The target is the transcriptional regulator AzlB from Bacillus subtilis.

Target sequence: MGIMLDETDKAILRDLQEDASISNLNLSKKIGLSPSACLARTKNLVEAGIIKKFTTIVDEKKLGIEVTALALINLSPLNRETIHSFLEDINKFPQVQECYTLTGSHDYMLKIVAKDMESYRNFIIDSLMQNPAISGVDTSIVMSTEKRTVSVPIDEM

Starting nanobody (numbered sequentially, not by an antibody scheme): QLQLVESGGGLVQAGGSMRLSCAASRNVDLYIFGWHRQAPGKQRELVAKIVRDIINYADSVKGRFTISRDNTKNTVYLQMNSLKVEDTAVYYCAAIDMEILRWYWGQGTQVTVSS

This is the structural model for those sequences.
């Protein structure tokens, strides 16, 4: 048996995904629960790991971050030791926003942000490519972000 | 578009030496450059790379191979000494074009080490 969400749980998730700064009092009024029942349900969703964390989305360009890059990475050799070393490096680099293990001809994809192209080139040369096991980096610069959402489509479950 | 052309491969006896060259089609700085090889039935592996002024070698070739470059000739080299039969492979040079951040490969040159 998996975790079963009732319609009240789904409503809480829907509303929190839209605006997590809503107070428990206002959320409870919107859902039609007592404040104590709403808090208990929200707490249960957190404890069950369905709500992973609360965070804030910022506009990177307004903060002077003008470059977003998608970098395809290959390691040579591809083994436990080189994978561990690579992931340790990735965890140190705040420029790396996302890291995915891939199937196919590339081993990883990184989403990297930088102030400008000069900063991005310097990051590649002076930080990323210094790892001895990286055998290839193929960059695509994001020209425009057409859609970006973190919301899970609750109504399609 | 950057083109890379390897030369210098061929047949050599075990214990011998060989020098590979890789000429770039444009006068560009080669900040990130590498030599790779692919033996029959094996995956392509990194042999040596230069990142700005830092050089790395695969463990299997340390002390035997030396990577270098001559920016005045837009050429990079791989000096291979104390060759072993296990070094038999097609050797590829690769470099990144720092203006568009694309990785380019040569066509490869065969190195065969006989016992």
């Amino acid at each position: 048996m998996g975790i079963m969400l009732d319609e009240t749980d789904k409503a809480i998730l829907r509303d929190l995904q839209e605006d997590a700064s809503i107070s428990n009092l206002n959320l409870s009024k919107k859902i039609g629960l007592s404040p104590s029942a709403c808090l208990a349900r929200t707490k249960n969703l957190v404890e069950a790991g369905i709500i992973k964390k609360f965070t804030t989305i910022v506009d990177e360009k307004k903060l002077g971050i003008e470059v977003t890059a998608l970098a395809l990475i290959n390691l040579s050799p591809l083994n436990r030791e080189t994978i561990h070393s690579f992931l340790e490096d990735i965890n140190k680099f705040p420029q790396v926003q996302e890291c995915y293990t891939l199937t196919g001809s590339h081993d990883y994809m990184l989403k990297i942000v930088a102030k400008d192209m000069e900063s991005y080139r310097n990051f590649i040369i002076d930080s990323l490519m210094q790892n001895p096991a990286i055998s290839g980096v193929d960059t695509s610069i994001v020209m425009s972000t057409e859609k970006r959402t973190v919301s899970v489509p609750i109504d399609e479950m | 578009q950057l083109q890379l052309v390897e030369s210098g491969g061929g047949l050599v006896q075990a214990g011998g030496s060989m020098r590979l060259s890789c000429a770039a089609s444009r006068n560009v700085d080669l900040y990130i450059f590498g030599w790779h090889r692919q033996a029959p039935g094996k995956q392509r592996e990194l042999v040596a790379k230069i990142v700005r002024d830092i050089i790395n070698y695969a463990d299997s070739v340390k002390g035997r191979f030396t990577i270098s470059r001559d920016n005045t000739k837009n050429t990079v080299y791989l000096q291979m000494n104390s060759l072993k039969v296990e070094d038999t492979a097609v050797y590829y040079c690769a470099a990144i074009d720092m203006e568009i951040l694309r990785w380019y490969w040569g066509q490869g040159t065969q190195v065969t080490v006989s016992s």

All structures and outcomes here are computed predictions, not laboratory measurements.

Trial 1. What happens with V51Y/I54T in the binder's CDR2? V51 rests against the target's I125 and M129, while I54 only grazes target Q130.

Result: The pair is strongly disfavored by the calculation, and the starting design remains the incumbent, the best so far. No reliable binding pose emerges. Tyrosine may be too bulky for the hydrophobic spot that valine fills, but the two edits cannot be judged separately.

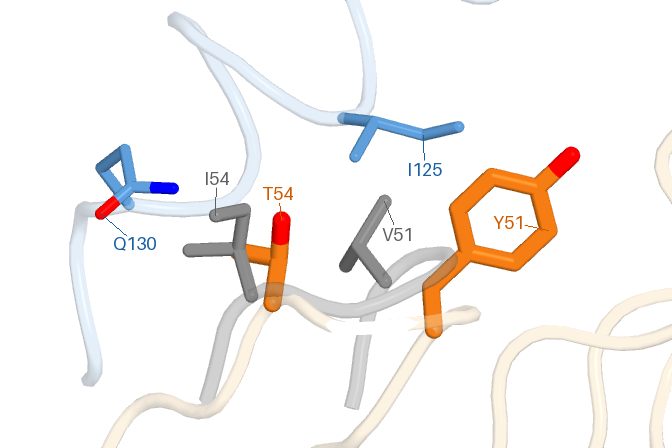
V51Y/I54T near target I125 and Q130, with old side chains in gray, new ones in orange and target residues in blue. Here and below, any dashes link polar atoms that lie close in one sampled model; the text counts only contacts that most of the models share.

Trial 2. How does V51L/M98D fare? V51 touches target I125 and M129; M98, in CDR3, lies against target R121 and I125 and hydrogen-bonds to R121 through its backbone.

Result: The modelled interaction gets much weaker, and both edits are dropped. The binder cannot be placed with confidence. Aspartate might seem a good partner for arginine, but it removes a long nonpolar side chain, and leucine may fit poorly where valine sat. Either or both could be responsible.

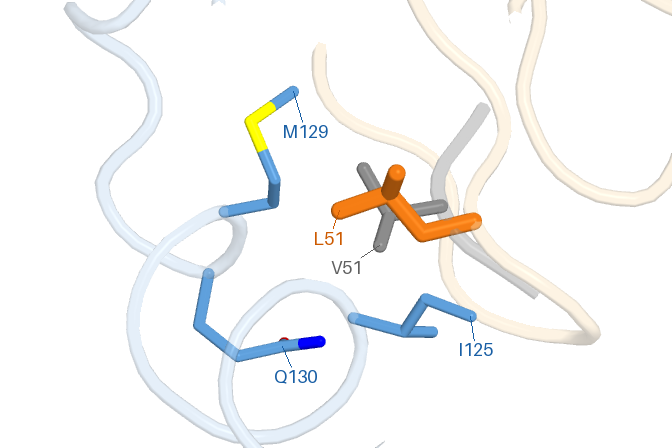
V51L with target I125, M129 and Q130.

Trial 3. What does K49M/N56I do in CDR2? K49 hydrogen-bonds to the backbone of target M129, N131 and I134, and both K49 and N56 contact target P132.

Result: These edits are predicted to destabilize the complex severely, so the incumbent stays. There is no dependable pose to inspect. Methionine cannot replace the hydrogen bonds that lysine's amino group donates to backbone carbonyls. That is a plausible cause, although N56I may also contribute.

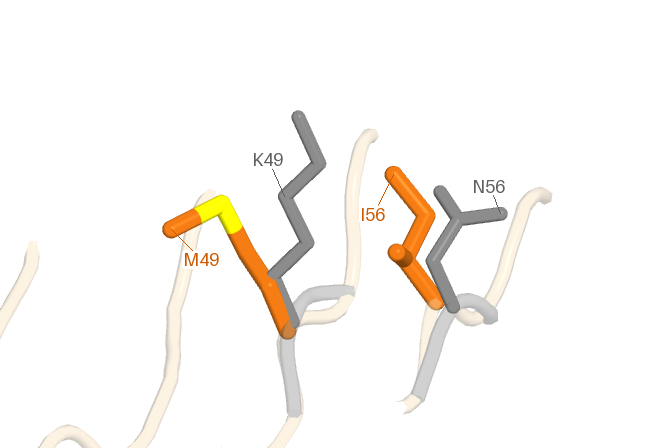
The binder edits K49M/N56I in close-up.

Trial 4. What is the effect of N56W alone, replacing the asparagine that sits against target P132?

Result: The edit is computed to be highly unfavorable and is discarded. Again the prediction settles on no trustworthy pose. Aromatic rings often pack well on proline, but tryptophan's two fused rings may need more room than this site offers.

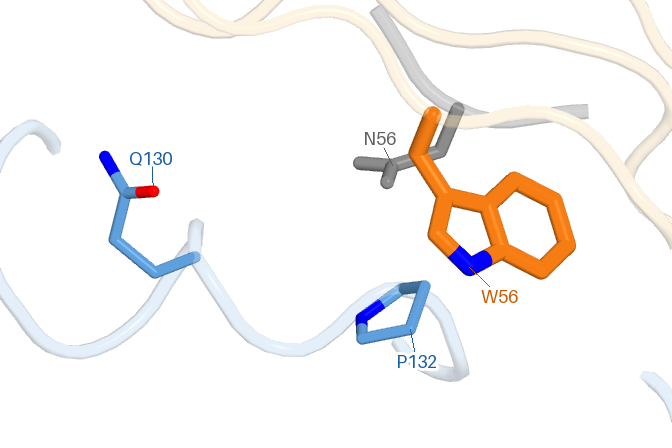
N56W with target Q130 and P132.

Trial 5. What about N56F, at the same contact with target P132?

Result: The modelled interaction gets stronger, and N56F joins the incumbent. F56 keeps the contact with P132 and adds target Q130, while binder L101 gains target I141. A single flat ring probably covers the proline better than asparagine does, without the bulk of tryptophan.

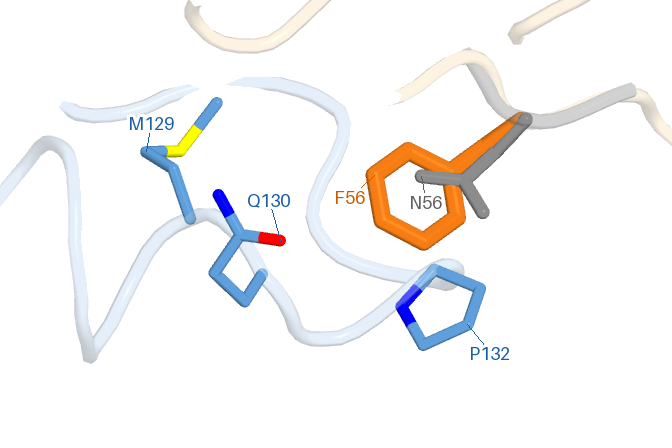
N56F with target M129, Q130 and P132.

Trial 6. How does CDR3 respond to M98F/L101Q? In the incumbent, M98 contacts target R121, I124 and I125, and L101 contacts target M117, Y120, T139 and I141.

Result: The combination is predicted to be deleterious and is not kept. F98 has the same partners as methionine, and Q101 retains all of leucine's except Y120. Binder Y31 reaches target R121 and binder R52 hydrogen-bonds to target N122, without making up the loss. A polar amide may suit this largely hydrophobic patch poorly, or the rigid ring may fit less well than methionine.

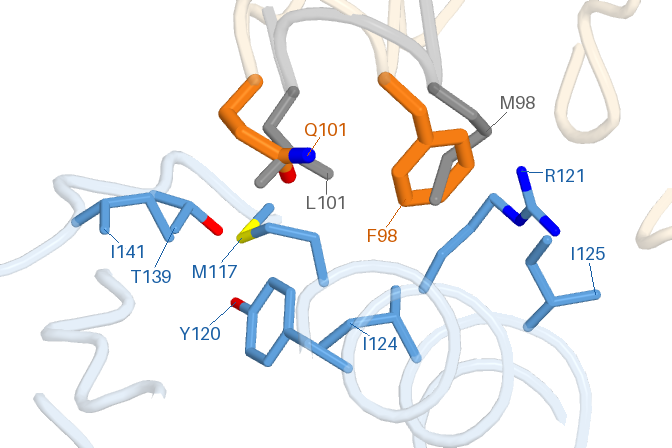
M98F/L101Q with target M117, Y120, R121, I124, I125, T139 and I141.

Trial 7. What follows from M98A, which shortens the side chain lying on target R121, I124 and I125?

Result: Alanine is disfavored by the calculation, so methionine stays. A98 only brushes R121, and binder L101 loses target M117, Y120 and T139. Binder Y31 and I100 now touch target R121, and binder R52 bonds to target N122, but these gains do not compensate. Methionine seems both to pack on the target helix and to help position L101.

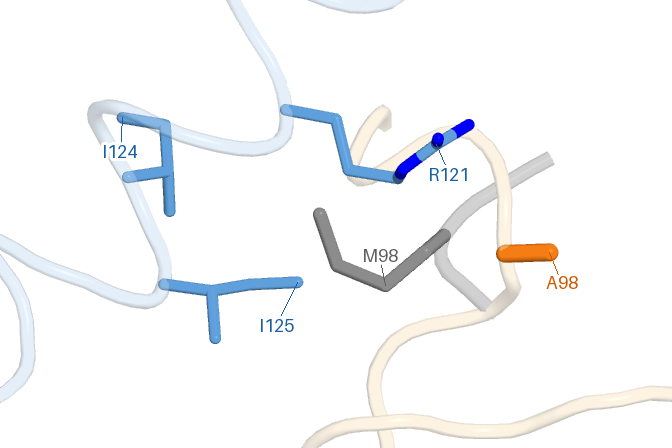
M98A with target R121, I124 and I125.

Trial 8. What does W103V do in CDR3, where the incumbent's tryptophan rests on target G136?

Result: It is predicted to stabilize the complex slightly, and the incumbent becomes N56F/W103V. V103 lies against target D138 instead. The smaller side chain may sit more easily beside this target strand, where tryptophan was making little use of its size.

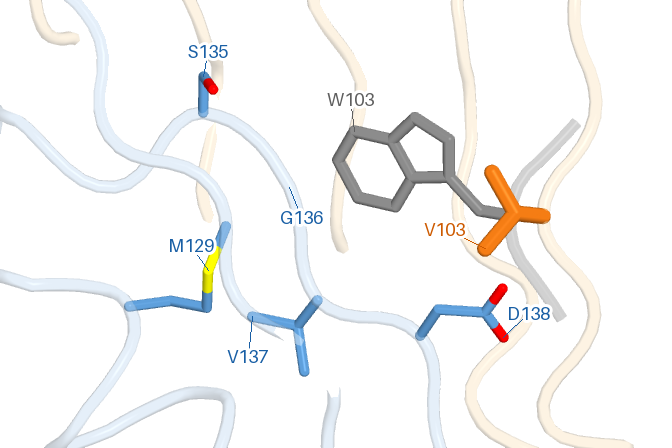
W103V with target M129, S135, G136, V137 and D138.

Trial 9. How does M98A behave with V103 in place? M98 now contacts target Y120, R121, I124 and I125.

Result: This time it is predicted to be strongly deleterious, and the incumbent is unchanged. A98 makes only a hydrogen bond from its backbone to R121. Binder L101 leaves target M117, T139 and I141 for R121. New contacts from binder V51 to target Q130 and from the binder's E99 backbone to R121 do not offset this. The repeated shift of L101 supports the idea that M98 organizes the loop.

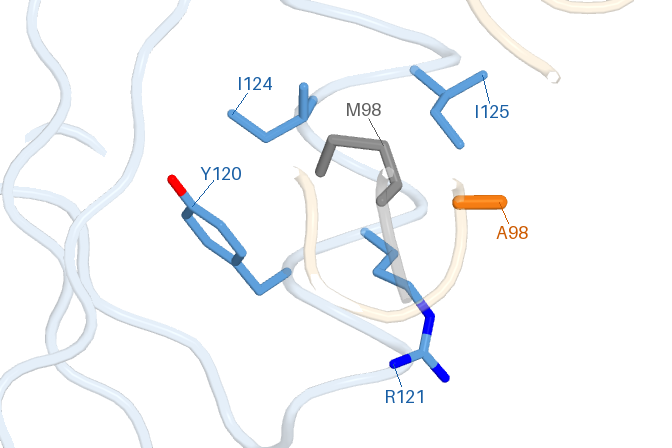
M98A with target Y120, R121, I124 and I125.

Trial 10. What comes of I54K, at a CDR2 position that only skims target Q130?

Result: The edit is predicted to be neutral and is not adopted. K54 is just as marginal a contact for Q130, and a regained hydrogen bond from the binder's M98 backbone to target R121 brings no evident benefit. Position 54 probably lies too near the rim for this swap to matter.

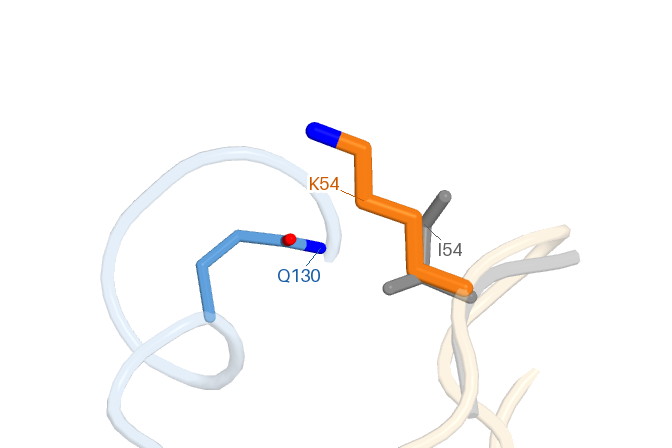
I54K with target Q130.

Trial 11. What happens with I54K/V103N? I54 is in glancing contact with target Q130, and V103 lies against target D138.

Result: The pair is slightly favored by the calculation, and both edits enter the incumbent alongside F56. K54 still hardly meets Q130, whereas N103 hydrogen-bonds to the backbone of target V137. Since I54K alone makes no clear difference, the gain probably comes from asparagine, whose amide suits an exposed strand backbone.

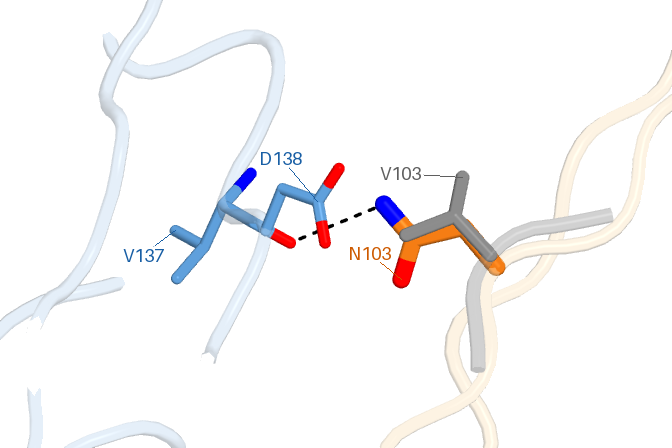
V103N with target V137 and D138.

Trial 12. What is the effect of M98P, where methionine spans target Y120, R121, I124 and I125?

Result: The modelled interaction gets weaker, and M98 is retained. P98 scarcely reaches R121, and binder L101 trades target M117, T139 and I141 for Y120, R121 and I124. Leucine appears to move into the vacated site at the cost of its own. Like alanine, proline lacks methionine's reach, and it may also constrain the loop.

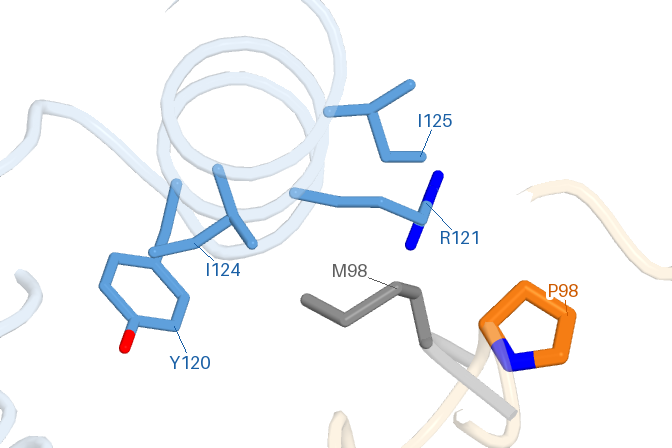
M98P with target Y120, R121, I124 and I125.

Trial 13. How does Y31V fare in CDR1, where tyrosine leans on target I125?

Result: The calculation shows essentially no change, so Y31 stays. V31 still touches I125, while binder M98 loses target Y120. The aromatic ring and its hydroxyl seem to add little here.

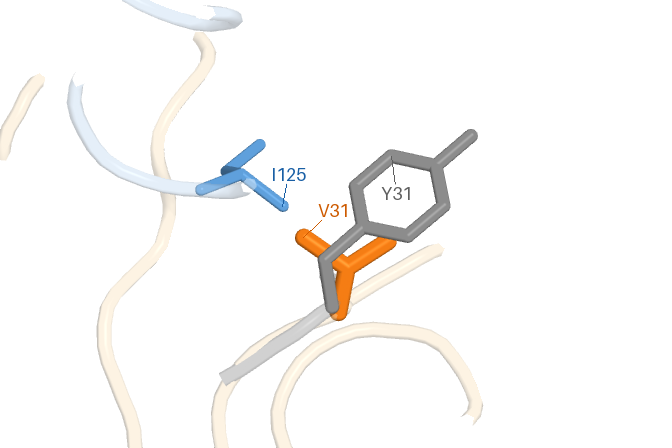
Y31V with target I125.

Trial 14. What does R52G do? This CDR2 arginine lies against target I125 and forms a salt bridge with target D126.

Result: The edit is computed to be neutral, and the incumbent keeps R52. G52 has no consistent contact with the target, and target Y120 passes from binder M98 to L101. The contacts do not explain why losing a salt bridge costs so little, though such pairs often contribute weakly when exposed to water.

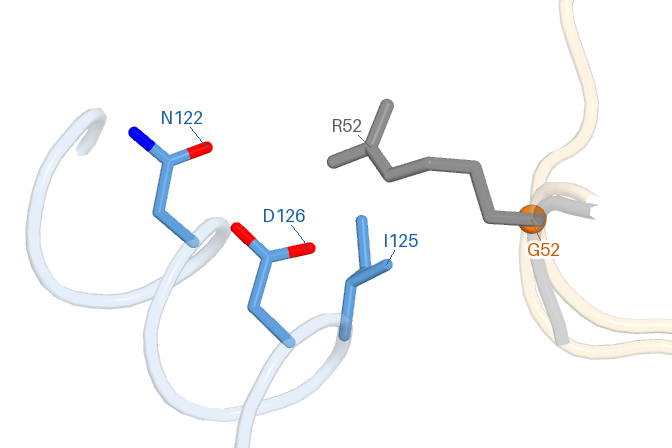
R52G with target N122, I125 and D126.

Trial 15. What about Y31L, again replacing the tyrosine that touches target I125?

Result: The modelled interaction stays about as strong, and the edit is not carried forward. L31 makes no lasting target contact. Binder L30 picks up target R121, binder N103 hydrogen-bonds to target D138, and target Y120 again switches from M98 to L101. These shifts may balance the loss, or, as valine also suggests, position 31 may simply matter little.

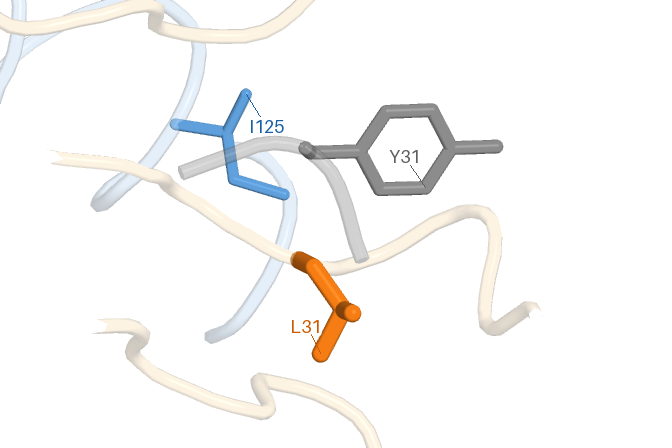
Y31L with target I125.

The best design overall is the incumbent from trial 11, I54K/N56F/W103N relative to the start, and its predicted interaction is much stronger than the starting design's.

Final sequence: QLQLVESGGGLVQAGGSMRLSCAASRNVDLYIFGWHRQAPGKQRELVAKIVRDKIFYADSVKGRFTISRDNTKNTVYLQMNSLKVEDTAVYYCAAIDMEILRNYWGQGTQVTVSS

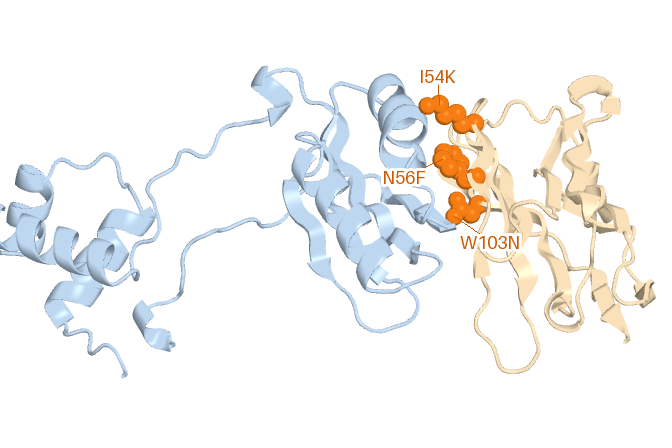
The final complex, with the target in pale blue, the binder in pale orange and the side chains that differ from the start as orange spheres.

The predictions favor a binder that covers the target's hydrophobic surface around I124, I125 and M129 and offers hydrogen bonds to the backbone nearby. In CDR3, that means a long, flexible, nonpolar methionine at 98, with leucine at 101 reaching target M117, T139 and I141. At binder position 103, an asparagine that bonds to the target strand has a small edge over valine, as valine does over tryptophan.

In CDR2, the predictions favor phenylalanine at 56 against target Q130 and P132. They also support keeping the binder's K49 as a hydrogen-bond donor and V51 as a compact hydrophobic contact, although these two, like L101, are only changed alongside other edits. Binder positions 31, 52 and 54 tolerate the replacements tried.

The clearest things to avoid are tryptophan at 56 and alanine or proline at 98. The pairs V51Y/I54T, V51L/M98D, K49M/N56I and M98F/L101Q are also computed to be unfavorable.